Student: What surface of the target does the binder cover?

Tutor: An exposed strand and its neighbours on a sporulation protein from Peribacillus, possibly a single domain of it. The structures and binding effects here are all computed, not measured.

Student: Here are the sequences.

Target: MLLRRYLSQLGIGKAVIDLKLPKVKYGLGERITGEFSIIGGICEQKIKRLECDLVQLDKVNNVQRIFDTTTILTTKFIEEEQEILIPFSFQLPISAALSSEHISYRFNTRLFFDKGVISEDQDIIQIVDQISQEN

Starting minibinder, 90 residues: QAAARAGGDNWVYFQPVPDPDGDDAAVYRVYFYRGDDRRPIRPATIRVDPDADVDELADELLEVFEEAFGDVDEEVVEEFLEAVRERRRQ

Backbone model:
Amino acid sequence: MLLRRYLSQLGIGKAVIDLKLPKVKYGLGERITGEFSIIGGICEQKIKRLECDLVQLDKVNNVQRIFDTTTILTTKFIEEEQEILIPFSFQLPISAALSSEHISYRFNTRLFFDKGVISEDQDIIQIVDQISQEN
Amino acid sequence: QAAARAGGDNWVYFQPVPDPDGDDAAVYRVYFYRGDDRRPIRPATIRVDPDADVDELADELLEVFEEAFGDVDEEVVEEFLEAVRERRRQ
Repeated sequence: MLLRRYLSQLGIGKAVIDLKLPKVKYGLGERITGEFSIIGGICEQKIKRLECDLVQLDKVNNVQRIFDTTTILTTKFIEEEQEILIPFSFQLPISAALSSEHISYRFNTRLFFDKGVISEDQDIIQIVDQISQEN
Repeated sequence: QAAARAGGDNWVYFQPVPDPDGDDAAVYRVYFYRGDDRRPIRPATIRVDPDADVDELADELLEVFEEAFGDVDEEVVEEFLEAVRERRRQ
């Protein structure tokens, strides 16, 4: 039905994205692995790209800074209610402020479709000192 | 070998890296430099799916570079896409 496609172009019933991470705490220089789960919406949509930013928020000064970005360029379609899993790998910087009361970190994920439609997800992580790590 | 571009006050350096997932995707570590600053603004990683139609990616890649850099010459996008095409032929 043309109504579903029209609503999707307005962002209603769009596919959703979720970044799945195995843990919340990571050390400086650690390589984070996980996966994106994309679940199709009410109709087929063309995926244009996926961007995942590591964002620092300095809460004292209310300043956000992007430390690094991973972008996946694709020309794939996602079908209604289809699940697509995309591997996630991200190299944390070797030098940065640790997470604290004043400094927070998150992954900000944006999935871009045609016609300017975007789905977003945010995942808070903690960057900690690697004093006590188990293999 | 990474492609280097010099022009105006800004330039972009593309470093090919192995696909960590083993899917033969073209993956690049990208560094954005502004003016005479020798430190990059920030790095980025761009992964081009192996099945992606490279000829359809120009507008998206332009948006990616403009987000990172502001104004970008279209020749930078074309150089990146040609690097992807050459890598796929290997």

How do they meet?

Tutor: The binder's fourth strand pairs with the target's backbone at Thr69, Thr71 and Leu73. Its next loop meets the target's Thr74, Thr75 and Lys76, and its first helix presents acidic side chains to the target's Lys46, Lys48, Arg49 and Arg110.

Student: Do D49K and E67Q improve predicted complementarity at the interface?

Tutor: No, predicted binding worsens greatly, with no reliable pose. The binder's loop residue Asp49 hydrogen-bonds to the target's Leu73 backbone and Thr74, and forms a salt bridge with Lys76. Lysine there could repel Lys76. But glutamine also removes the charge that pairs the binder's Glu67 with the target's Arg110, so the effects are not separated. The start remains the working design.

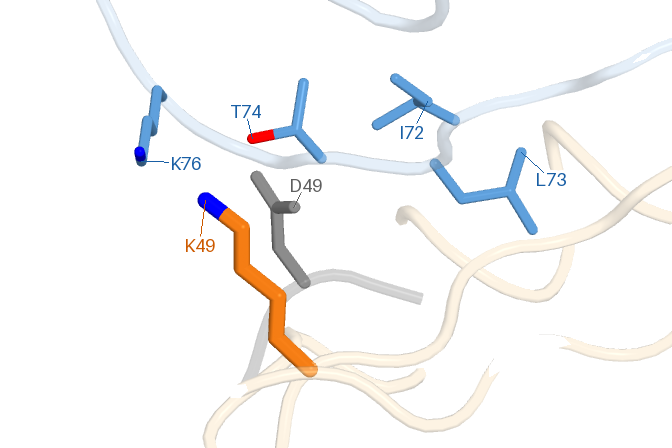
D49K laid onto the earlier pose near the target's Leu73, Thr74 and Lys76, with the old side chain gray, the new orange and target residues blue. Dashes in these pictures mark polar contacts in a single prediction; the description keeps to bonds found in a majority of the models.

Student: Does E67R alone make the binder bind better in the model?

Tutor: No, predicted binding stays about the same, so it is not kept. Glu67, on the first helix, attracts the target's Arg110 but lies near the like-charged Glu51. Arginine instead sits near the like-charged Arg110, perhaps exchanging one compromise for another.

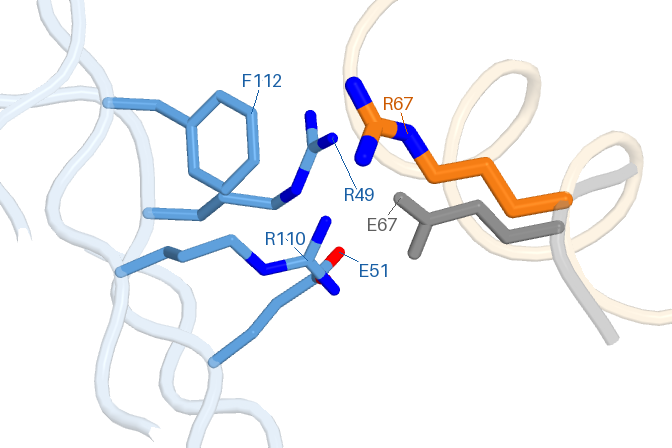
E67R near the target's Arg49, Glu51 and Arg110.

Student: True or false: relative to the working design, L57S would favor binding.

Tutor: False; it is predicted to disfavor binding strongly and is dropped. Leu57, on the first helix, rests against the target's Leu73. With serine, no dependable pose emerges. A small polar side chain probably leaves that hydrophobic contact unfilled.

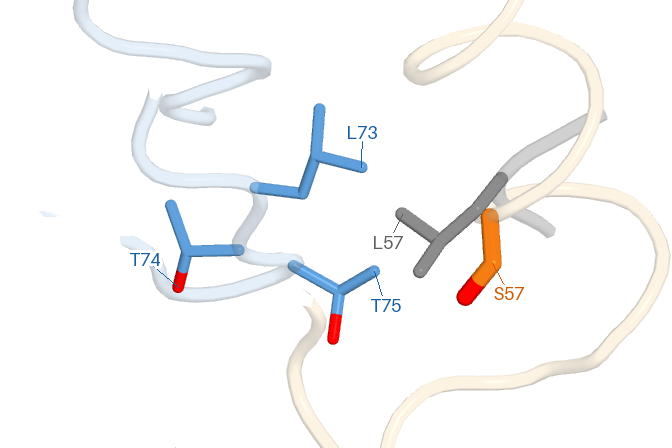
L57S laid onto the earlier pose near the target's Leu73, Thr74 and Thr75.

Student: Do R29Y and R42V improve binding, or are they a liability?

Tutor: Together they are a large predicted liability and are discarded. The binder's third-strand Arg29 bridges to the target's Asp68, whereas tyrosine only grazes Arg31. Its fourth-strand Arg42 lies against the target's Ile66, whereas valine just brushes Phe67 and Thr69. Losing charge, reach or both could be responsible.

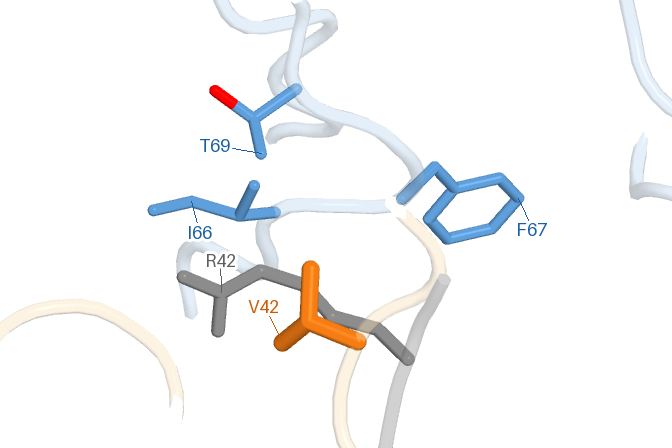
R42V near the target's Ile66, Phe67 and Thr69.

Student: Is complex formation favored or disfavored by E60D?

Tutor: Favored, by the prediction, and this becomes the working design. On the first helix, Glu60 forms salt bridges with the target's Lys48 and Arg49 and leans on Lys48. Aspartate keeps all that and also nestles against Arg49 and Leu73. The shorter acid seems to fit more snugly.

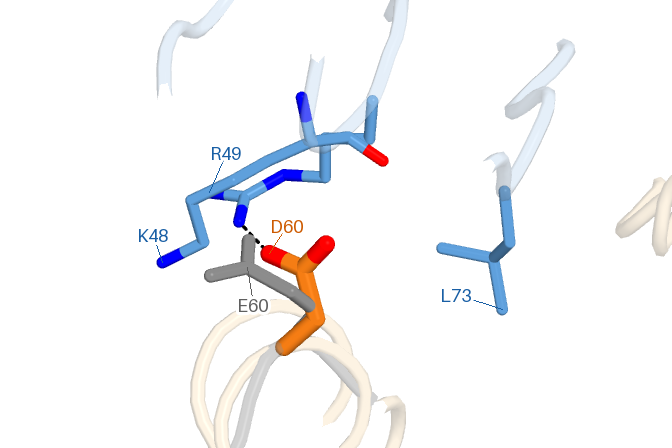
E60D near the target's Lys48, Arg49 and Leu73.

Student: Are V48K and L57M bad news for binding?

Tutor: Yes, predicted binding suffers badly and the pose becomes uncertain, so neither stays. The binder's Val48, on the fourth strand, lightly touches the target's Leu73, and Leu57 presses against it. Lysine brings charge to this oily patch, while methionine changes its shape. Either could disrupt it.

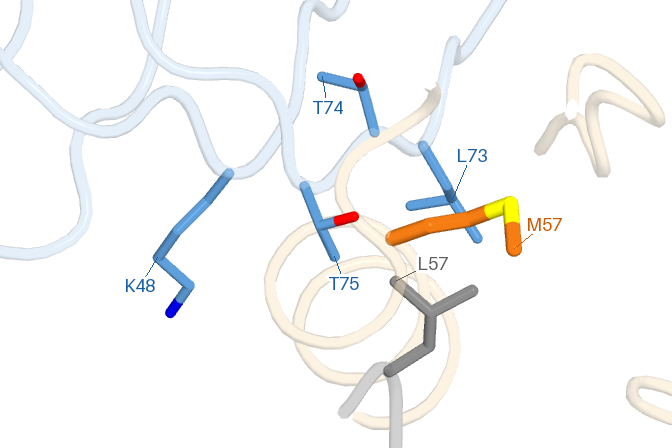
L57M laid onto the earlier pose near the target's Lys48, Leu73, Thr74 and Thr75.

Student: Does E86R improve complementarity with the target?

Tutor: No, predicted binding is essentially unchanged, and the edit is left out. Neither side chain at this second-helix position holds a target contact. The binder's Asp60 loses its packing against the target's Arg49, without evident cost.

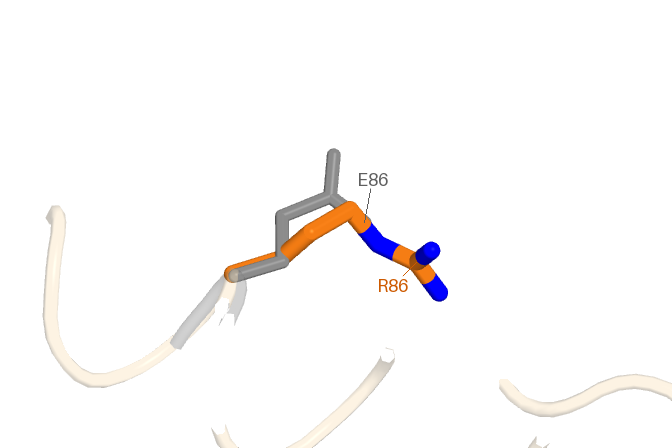
E86R, with no target residue close enough to draw.

Student: Do T45I and E63D make the binder bind better?

Tutor: No, it is predicted to bind far worse, and both are dropped. The binder's strand position 45 keeps its backbone bonds to the target's Thr69 and Thr71, though it loses a hydroxyl. On the helix, Glu63 bridges to the target's Lys48 and Arg49, while aspartate reaches only Arg49. These contacts do not readily explain so large a loss.

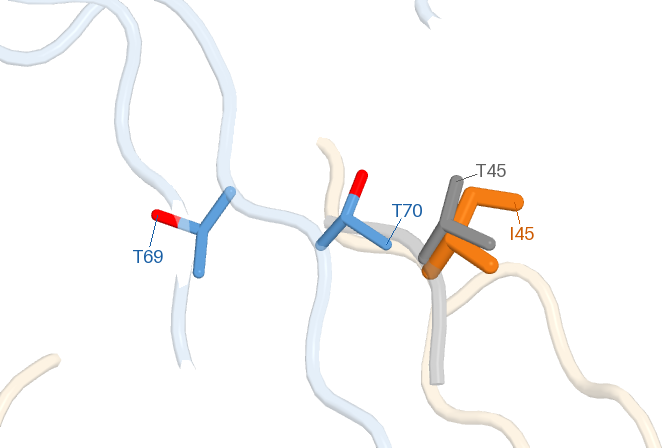
T45I near the target's Thr69 and Thr70.

Student: True or false: E67K would favor binding.

Tutor: False; predicted binding is about level, so Glu67 stays. Lysine gains salt bridges with the target's Glu51 and Asp53 but turns attraction to Arg110 into a like-charge encounter. Those changes may cancel.

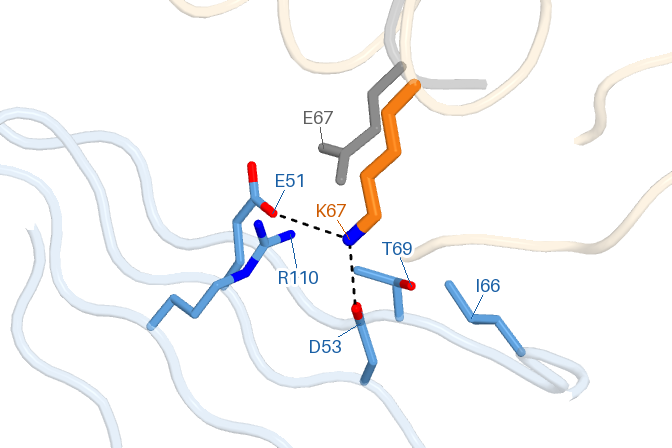
E67K near the target's Glu51, Asp53 and Arg110.

Student: Do R47K and L61V improve binding, or are they a liability?

Tutor: They improve predicted binding, and both join E60D in the working design. The binder's strand position 47 keeps its backbone bonds to the target's Thr71 and Leu73, and lysine adds packing against Ile72. Helix position 61 goes from solid contact with the target's Leu73 to a light touch. The Ile72 contact may help, but neither edit is tested alone.

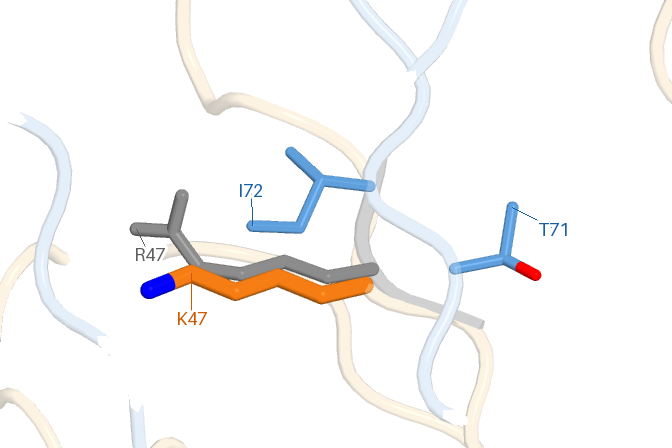
R47K near the target's Thr71 and Ile72.

Student: Is complex formation favored or disfavored by I41V?

Tutor: Neither in the model, and it is not adopted. This fourth-strand position has no lasting target contact with either side chain. The binder's Glu63 gains packing against the target's Arg49, to no clear benefit.

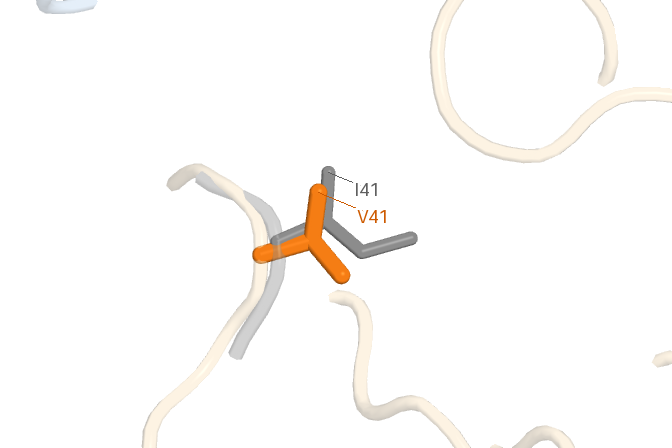
I41V, with no target residue in range.

Student: Are D24G and E74D bad news for binding?

Tutor: No, the prediction is neutral, and the working design stands. The binder's loop position 24 and second-helix position 74 make no steady target contact before or after. Its Glu63 again settles against the target's Arg49.

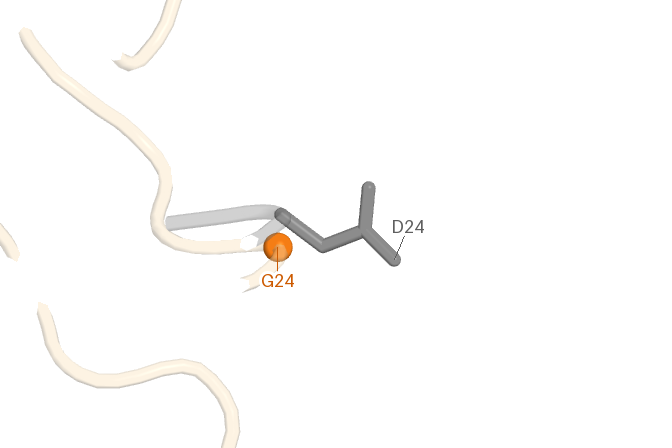
D24G, with no target residue nearby to draw.

Student: Does E63A improve complementarity at the interface?

Tutor: No, predicted binding is about unchanged, so Glu63 stays. Alanine gives up the salt bridges to the target's Lys48 and Arg49, only skimming the latter, and the binder's Val64 loses its Arg49 contact too. Perhaps Asp60 satisfies those charges well enough. This casts suspicion on T45I in the earlier pair, although alanine is not aspartate.

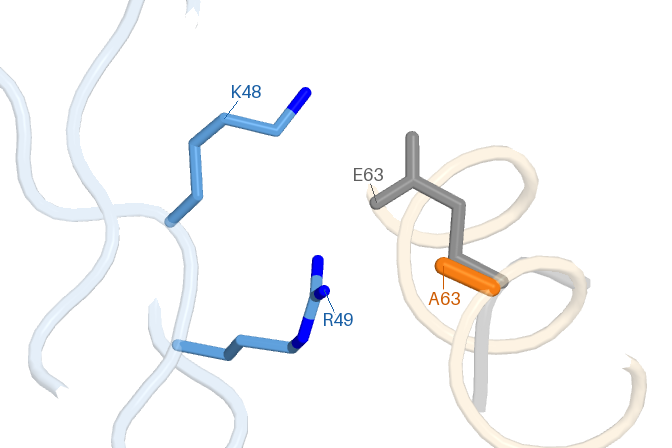
E63A near the target's Lys48 and Arg49.

Student: Do A4L and E67R make the binder bind better?

Tutor: No, predicted binding stays about the same, and neither is kept. The binder's first-strand position 4 holds no target contact either way. Arg67 bridges to the target's Glu51 and Asp53 but faces Arg110, and the binder's Val64 slips off Arg49.

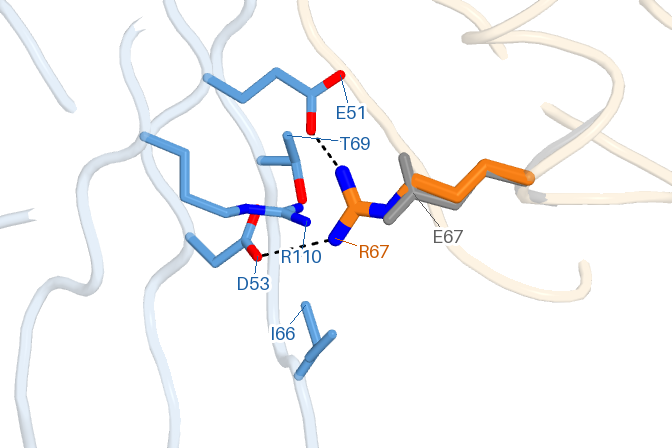
E67R, made with A4L, near the target's Glu51, Asp53 and Arg110.

Student: True or false: F14V with E67R would favor binding.

Tutor: False; the pair is predicted to disfavor binding and is dropped. The binder's second-strand position 14 has no steady target contact before or after. Arg67 bridges only to the target's Glu51 and remains near Arg110. The binder's Glu63 trades its Lys48 bridge for packing against Arg49, which Val64 leaves. Since E67R has been tolerated, losing phenylalanine may unsettle the binder's own fold.

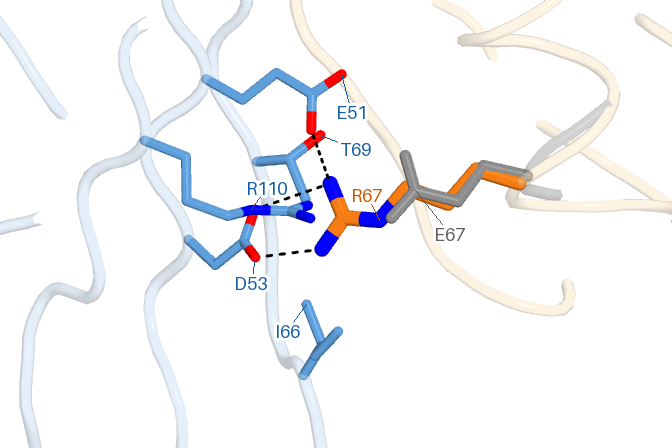
E67R, made with F14V, near the target's Glu51, Asp53 and Arg110.

Student: Does A2Q improve binding, or is it a liability?

Tutor: Neither; it is predicted to be neutral and is left out. Both side chains at this loop position near the binder's N-terminus lack a lasting target contact.

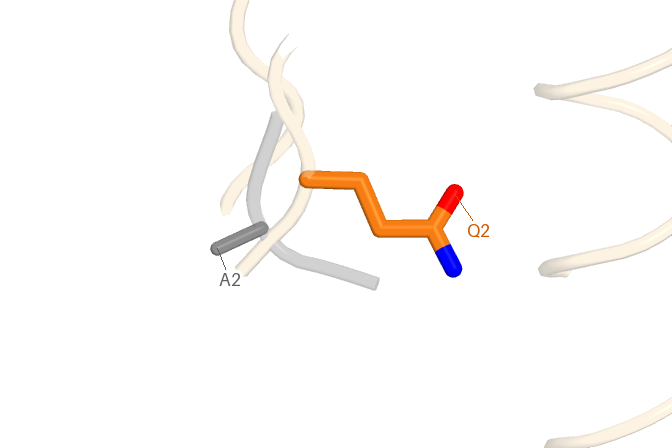
A2Q, with no target residue close enough to show.

Student: Is complex formation favored or disfavored by E67R alone on the current working design?

Tutor: Neither; predicted formation is about the same, so Glu67 remains. Arginine again gains the target's Glu51 and Asp53 as partners while confronting Arg110. This points to F14V as the source of that pair's loss.

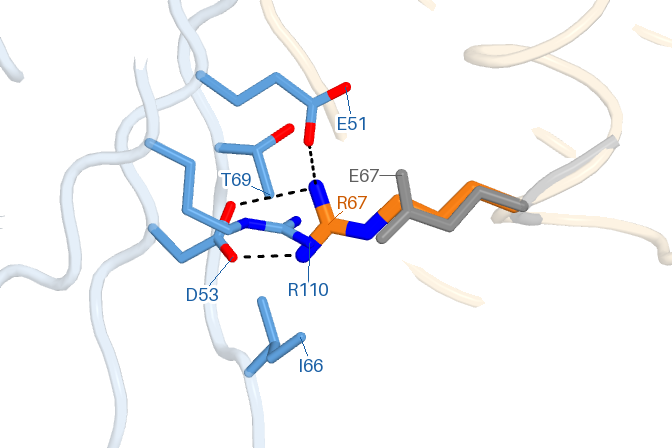
E67R near the target's Glu51, Asp53, Thr69 and Arg110.

Student: Are R38P and E67R bad news for binding?

Tutor: No, they are neutral in the prediction, and neither is carried forward. The binder's loop position 38 holds no target contact as arginine or proline. Arg67 makes the same exchange of charge partners, and the binder's Val64 loses contact with the target's Arg49.

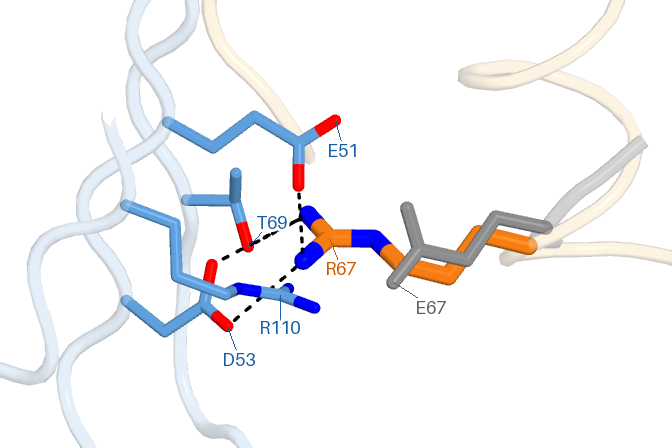
E67R, made with R38P, near the target's Glu51, Asp53 and Arg110.

Student: Which design is best overall?

Tutor: The one carrying R47K, E60D and L61V. It is predicted to bind better than the start, with a confidently modelled interface.

Its sequence: QAAARAGGDNWVYFQPVPDPDGDDAAVYRVYFYRGDDRRPIRPATIKVDPDADVDELADDVLEVFEEAFGDVDEEVVEEFLEAVRERRRQ

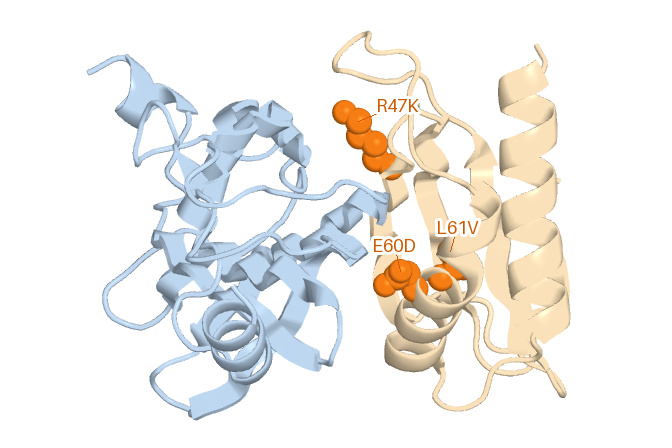
The final complex, with the target pale blue, the binder pale orange and side chains that differ from the start as orange spheres.

Student: So what does this target want from a binder?

Tutor: The predictions favor a strand that pairs with the target's Thr69, Thr71 and Leu73 through binder positions 45 and 47, with hydrophobic Ile46 and Leu57 covering Leu73. They favor a short acid at binder position 60, against the target's Lys48 and Arg49, and Lys47 together with Val61.

They also support keeping the binder's Asp49 by the target's Lys76, Arg29 by Asp68 and Arg42 by Ile66, along with Thr45 and Val48, though that evidence comes from paired edits. Binder position 63 tolerates alanine, and 67 accepts either charge, so salt bridges there seem to add little.

What they warn against is a small polar residue at binder position 57 and, more tentatively, positive charge at 48 or 49, or trimming Phe14, which may support the fold without contacting the target.